# A nanobody against a haloarchaeal methylase

The target is a pseudaminic acid biosynthesis-associated methylase from Halobacteria, possibly one domain of it: MTNRSKQYRYWNGEFGRRYWERHPTTVDGFDDLRTEQWGPGETQSEVMRRFVADIDRESDVLEVGCATGIQLEILSRLGFEDLFGVDFHRWALERAQRDRPALSPIEATATALPFRDGQFDLVFTNETLITVPPAKIDRVMAEIVRCSNEWIWGLEFHADEYTEIEWRGEDDLLWKTDFCERYLENHDLELVDAEVIEYRENDDLDGAFLLRKRDAT

The starting binder is a 124-residue nanobody: QVQLQESGGGLVQAGESLRLSCAASGGTFSRYGMGWFRQAPGKEREFVASISLSGSRTYAMDFVKGRFTISRDNSKNTLYLQMNSLKPEDTAVYYCAAARFYYRYQKESKYDYWGQGTQVTVSS

Predicted structure:
């Protein structure tokens, strides 16, 4: 994502502001949205809890595309203390800094993360890879893999092949694919667990996956 | 392509227990979410239980919850269904099936590979 791209301009302009104004701003609100989407017994908090159950709570954690920090707050409630986030959506970061100042959100682009190799034990995305154009996805994934020392987690819209999503009359903003498979094809990673979560009232799918670097050393 | 073969079916009395096994070959078993389905005479095949790739998460339908336990041993490429407190209405052909992902609410269409089935008959 570059500062001149359509993605950067739209997500940092009025289009993005209107999106974030409608987005849930609390963990409980987001969990309610997920129950509406996925059905009874499924929330964002529960999905994250079960996927990170075996990850040491002393871990350093990075969210790429942290938005307002809801997912990082979920992890904080689960006992993680060393939580970091990056995003380029200025309005969302301003909201995160206001509402969750204990989190360390910074503005950065996902194609060039300002971190050292293996700086974090867990690097994760939530509905972030879907905002990355296909031409840049492999560069973003390489940065995520580079920054992780062990764990990579994702929860993203799922499709079997790259599919552009038209959203609010705009194209070239959102894409879905099998992001788990793309990580596995291009990087030496172990697939630890993976789920597809069906939307209750339509044919949409979310994919959640936990990956581990082979020889996590 | 993974191949699946069920075993362990048979005739039992109501209230007894039975353990089904599903042996996998020809692929990497640990990369599949697994499920058990059953089909009673004259009825559509129905979902029974599912288990995640690592075995860390399971789901079972209410009509077997507390009586049936799904498990897997990835080192042996084997899926299990422990069936306790069997009832005559549990009589069916039981199938194991494999999917690329774990699906909590499991439509048959999400499973790419199927075993041939094993008969379980529960007499009253």
């Amino acid at each position: 994502m570059t500062n001149r791209s359509k993605q950067y301009r739209y997500w940092n302009g009025e289009f993005g502001r209107r999106y974030w104004e409608r987005h849930p701003t609390t963990v409980d609100g987001f969990d309610d949205l997920r129950t509406e989407q996925w059905g009874p017994g499924e929330t964002q908090s529960e999905v994250m809890r079960r996927f990170v159950a075996d990850i040491d709570r002393e871990s350093d954690v990075l969210e790429v595309g942290c938005a307002t920090g809801i997912q990082l707050e979920i992890l904080s409630r689960l006992g993680f203390e060393d939580l970091f986030g990056v995003d380029f959506h200025r309005w969302a970061l301003e909201r995160a800094q206001r509402d969750r100042p204990a989190l360390s959100p910074i503005e950065a682009t996902a194609t060039a993360l300002p971190f050292r190799d293996g700086q974090f034990d867990l690097v994760f995305t939530n509905e972030t890879l879907i905002t990355v154009p296909p031409a840049k996805i492999d560069r973003v994934m390489a940065e995520i893999v580079r920054c992780s020392n062990e764990w990579i987690w994702g929860l993203e819209f799922h499709a079997d092949e790259y599919t552009e999503i038209e959203w609010r009359g705009e194209d070239d903003l959102l894409w879905k694919t099998d992001f788990c498979e793309r990580y596995l094809e291009n990087h030496d990673l172990e697939l630890v667990d993976a789920e597809v979560i069906e939307y209750r009232e339509n044919d949409d799918l979310d994919g959640a996956f936990l990956l581990r670097k082979r020889d996590a050393t | 392509q993974v191949q699946l073969q069920e075993s362990g079916g048979g005739l039992v009395q109501a209230g007894e227990s039975l353990r089904l096994s599903c042996a996998a070959s020809g692929g990497t078993f640990s990369r599949y979410g697994m499920g058990w389905f059953r089909q009673a005479p004259g009825k559509e095949r129905e979902f029974v239980a599912s288990i995640s790739l690592s075995g860390s998460r399971t789901y079972a339908m209410d009509f077997v919850k507390g009586r049936f336990t799904i498990s897997r041993d990835n080192s042996k490429n084997t899926l299990y269904l422990q069936m306790n407190s069997l009832k005559p209405e549990d009589t069916a052909v039981y199938y194991c099936a494999a999917a690329r992902f774990y699906y909590r609410y499991q439509k048959e269409s999400k499973y790419d590979y199927w075993g041939q089935g094993t008969q379980v008959t529960v007499s009253s």

The site centres on the target's strand residues L191 to E198, flanked by helix residues such as R50, C180 and E181 and loop residues E42, H158 and D178. It mixes acidic side chains with nonpolar ones. Numbering is sequential along each chain and follows no antibody scheme.

All structures here are models, so every effect on binding is a prediction, not a measurement. Each mutant is compared with the parent sequence, the best design up to that point.

## CDR2 and CDR3 along the target strand

R57N, in CDR2, has a positive predicted effect. The arginine forms salt bridges with target E42 and E195 but lies near the like-charged R50. Asparagine gives up the bridges and still rests against R50, so relief from repulsion may outweigh their loss. Nearby, binder S52 and the S54 backbone gain hydrogen bonds to target D193, while S56 loses its own. R57N enters the parent sequence.

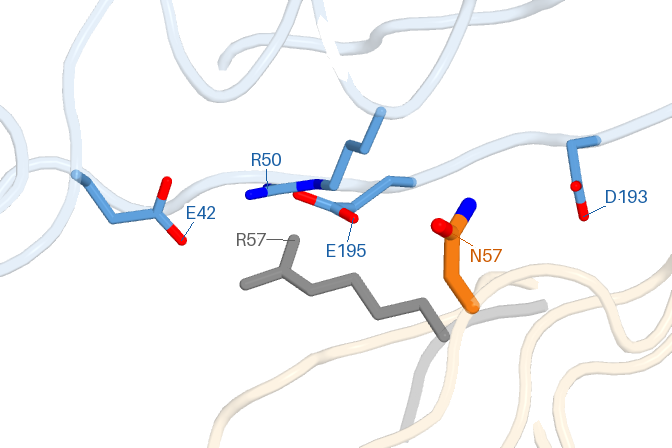
R57N near target E42, R50, D193 and E195, with the old side chain gray, the new one orange and target residues blue. Throughout, dashed lines are the polar contacts of just the one model drawn; some don't hold up in repeat predictions, and the text doesn't count them.

L53V+R100K ranks far lower. In the parent, L53 of CDR2 leans on target L191 and bonds through its backbone to D193, while R100 of CDR3 pairs with target D160. The mutant cannot be placed reliably, and neither swap can be singled out.

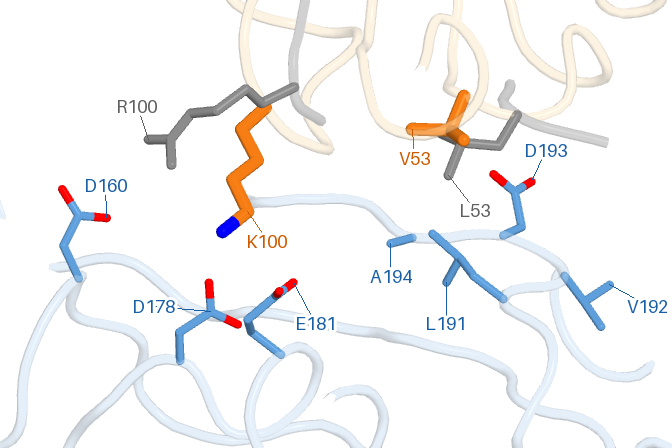
L53V+R100K with target D160, D178, E181, L191 and D193.

Y103L+Y105R, both in CDR3, is expected to hurt. Y103 covers target V196, whereas Y105 only grazes E42 and E198. Losing the ring over V196 is a possible cause, but the swaps come together and the mutant's position is uncertain.

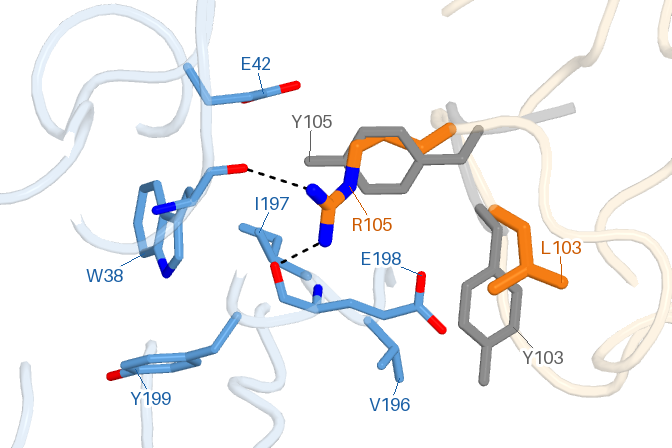
Y103L+Y105R near target W38, E42, V196 and E198.

For S54T, the predicted effect is strongly negative. This CDR2 serine hydrogen-bonds to target D193 through both backbone and side chain. Threonine keeps the hydroxyl, yet no dependable binding mode emerges, suggesting that its extra methyl crowds or distorts the turn.

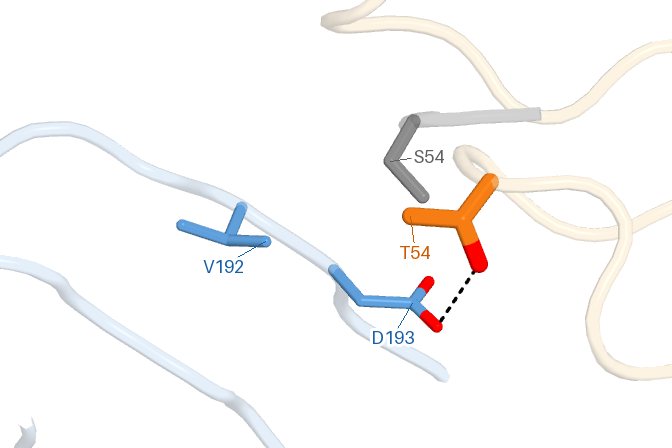
S54T beside target V192 and D193.

L53N+F101Y ranks higher. N53 gives up leucine's contact with target L191 but keeps the backbone bond to D193, and binder S56 regains its bond to that aspartate. In CDR3, F101 lies against target H158 and V196. Tyrosine retains these, also reaches D178, C180 and A194, and hydrogen-bonds to D178. A hydroxyl-tipped ring plausibly suits a nonpolar patch with an acidic edge, though neither swap is tested alone. Both are carried forward.

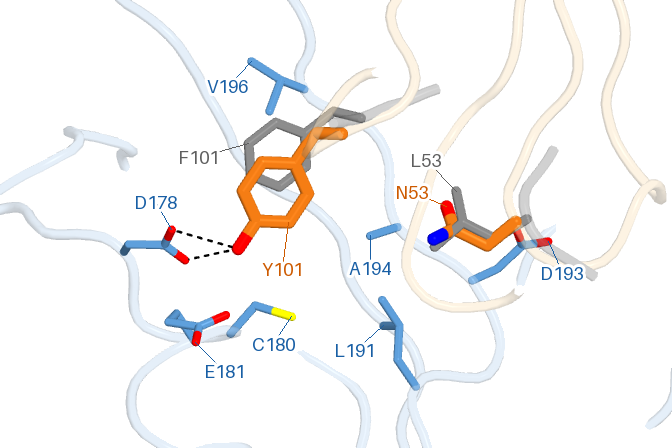
L53N+F101Y with target D178, C180, L191, D193, A194 and V196.

## The charged flanks

R31F+Y103N is expected to hurt badly, and its placement is unresolved. In the current parent, R31 of CDR1 forms a salt bridge with target E181 and lies along L184 and L191, while Y103 contacts V196 and E198. Phenylalanine cannot supply the charge, and asparagine offers little nonpolar surface. Either loss could matter.

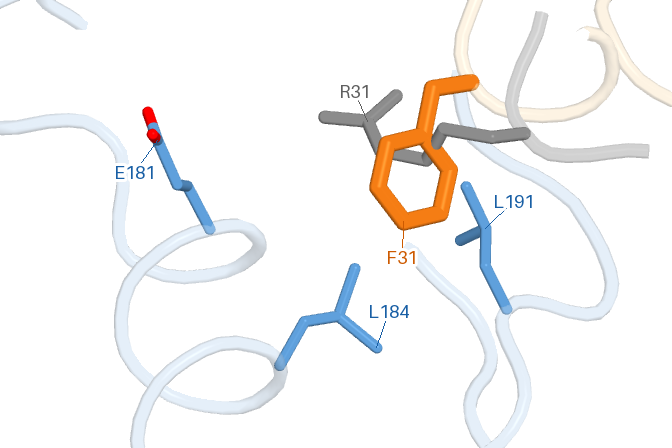
The R31F swap near target E181, L184 and L191.

N57D+R104D ranks far below the parent. There, N57 hydrogen-bonds to target E195 and R104 of CDR3 pairs with target E42. Both swaps would put a carboxylate where the partner is another carboxylate. Repulsion is a reasonable inference, although the mutant has no trustworthy model to show it.

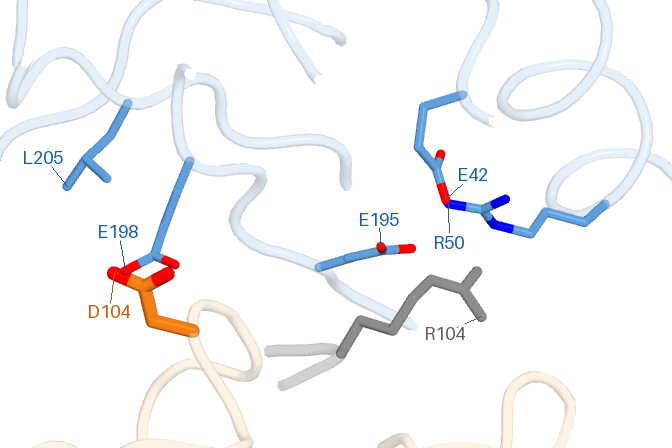
R104D laid onto the earlier design's pose, with target E42, R50, E195 and E198.

## CDR2 around target D193

N53R has a large negative predicted effect and leaves the binding mode undetermined. N53 holds target D193 through its backbone, so the parent's contacts do not explain the result. Since leucine and asparagine both fit here, arginine may be too long or its charge poorly accommodated.

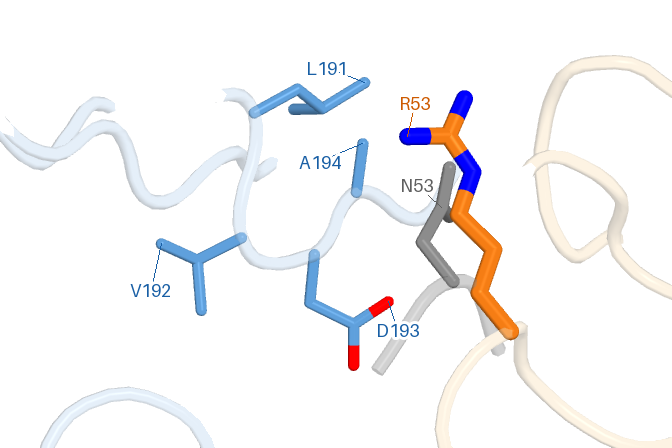
N53R beside target L191, V192, D193 and A194.

S52R also ranks much lower. Serine's hydrogen bond to target D193 gives way to salt bridges with D193 and E195, and binder Y105 gains a backbone bond to E198. However, the arginine approaches target R50, and D193 loses its bonds to binder S56 and the N53 and S54 backbones. The bulky cation appears to disrupt a network worth more than its new ion pairs.

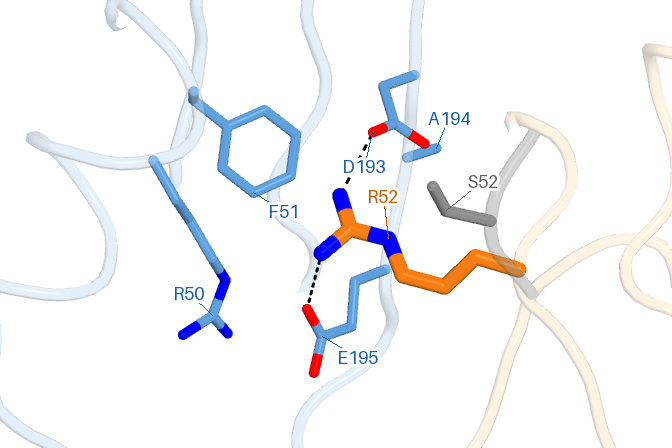
S52R among target R50, D193, A194 and E195.

## The CDR3 rings and their partners in CDR2

Y101G is expected to hurt severely. Glycine removes the ring that spans target H158, C180, A194 and V196, together with the hydrogen bond to D178, and the complex can no longer be modelled with confidence. This single swap points to Y101 as an anchor, though added loop flexibility may contribute.

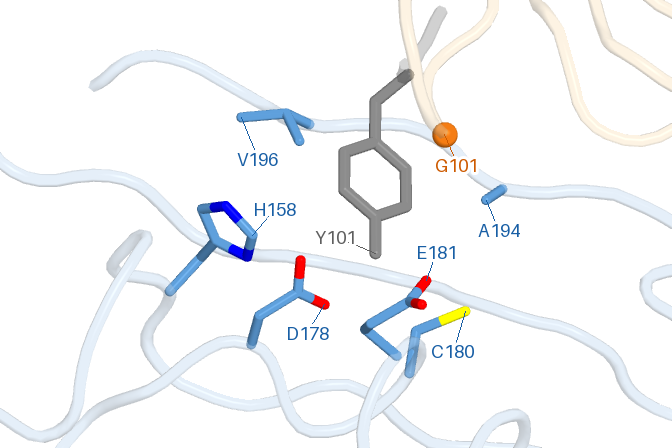
Y101G laid onto the earlier design's pose, with target H158, D178, C180, A194 and V196.

With Y101G+R104G, the predicted effect is again strongly negative and the placement unclear. The mutant lacks both the ring and the arginine that pairs with target E42. Because Y101G alone is so damaging, this says little about R104.

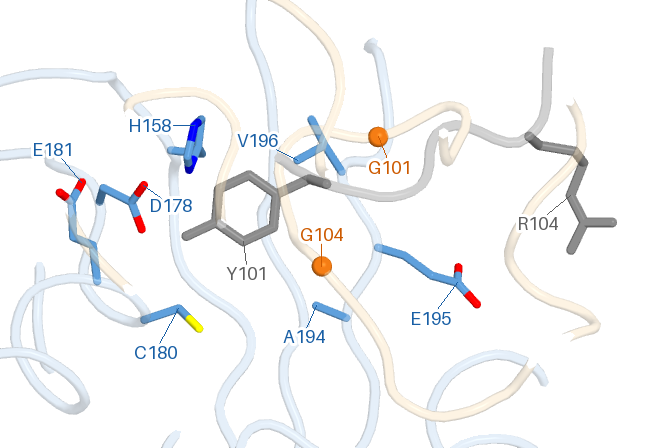
Y101G+R104G with target H158, D178, C180, E195 and V196.

S52G+Y103R ranks lower. R103 keeps tyrosine's contact with target V196 and adds a salt bridge to E198, while binder N53 gains a hydrogen bond to the target's A194 backbone. But G52 only brushes D193, and both the position 52 and S56 hydrogen bonds to it disappear. A loosened hold on D193 may be the cost, though the loss of the ring could share the blame.

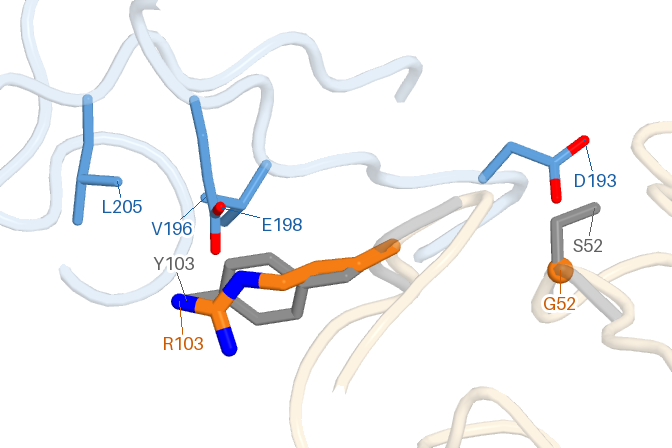
S52G+Y103R with target D193, V196 and E198.

R100P+Y101L is expected to hurt greatly, and no reliable arrangement is found. Proline cannot make the salt bridges that R100 now forms with target D178 and E181, and it constrains the backbone. Leucine lacks tyrosine's flat ring and its hydroxyl for D178. Their separate costs are unknown.

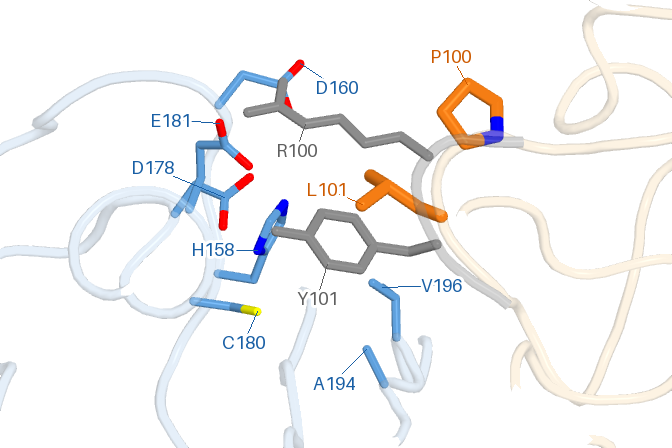
R100P+Y101L near target H158, D178, C180, E181 and V196.

S52T+Y105D is expected to help. T52 trades serine's hydrogen bond to target D193 for contact with E195, while binder N53 settles against D193 and bonds to the A194 backbone. Where Y105 scarcely reaches target E198, D105 sits against it, and both D105 and R104 form backbone hydrogen bonds with it. Closer main-chain pairing may outweigh the like charges of D105 and E198, but the gain cannot be assigned to one swap. Both are kept.

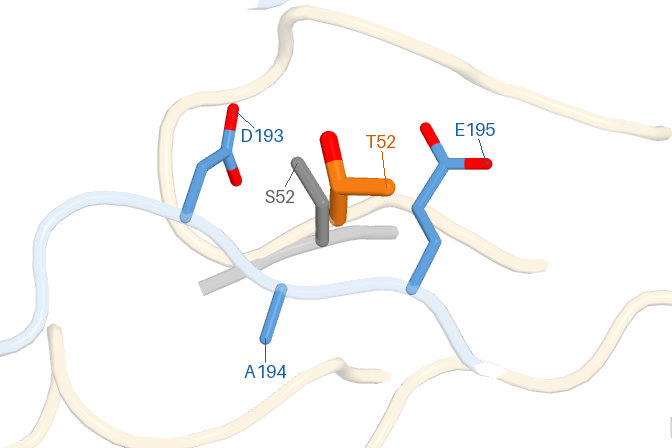
The S52T swap beside target D193, A194 and E195.

## What the target asks of a binder

The best design carries S52T+L53N+R57N+F101Y+Y105D and ranks far higher than the start, with a confidently modelled interface.

Final sequence: QVQLQESGGGLVQAGESLRLSCAASGGTFSRYGMGWFRQAPGKEREFVASITNSGSNTYAMDFVKGRFTISRDNSKNTLYLQMNSLKPEDTAVYYCAAARYYYRDQKESKYDYWGQGTQVTVSS

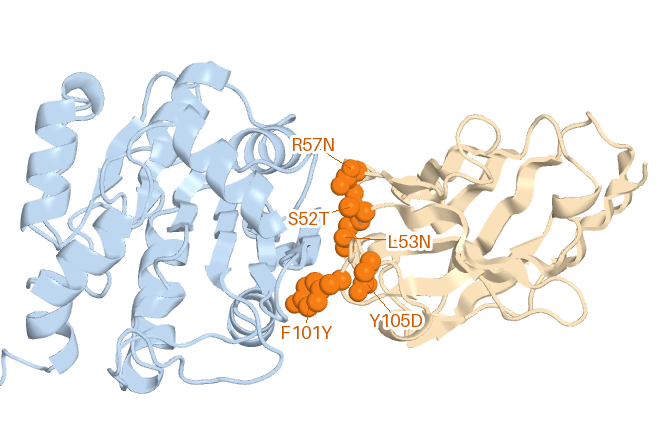
The final complex, with the target pale blue, the binder pale orange and the side chains that differ from the start as orange spheres.

The predictions favor a compact, polar CDR2 gathered around target D193: a small hydroxyl side chain at 52, asparagine at 53, and serines at 54 and 56. Neutral asparagine is preferred to arginine at 57, beside target R50.

In CDR3, they favor tyrosine at 101, filling the patch between target H158, C180 and V196 and bonding to D178. Backbone hydrogen bonds from binder Y102, R104 and D105 follow the target strand at V196 and E198. Tyrosine at 103 and the arginines at 31 and 100, which meet target E181 and, for R100, D178, seem worth keeping, although each is changed only in paired swaps.

The models argue against arginine at 52 or 53, threonine at 54, stripping the ring from 101, and aspartates at 57 and 104 together. Acidic as this site is, extra salt bridges do not ensure better predicted binding, and close fit and backbone hydrogen bonds appear to matter more.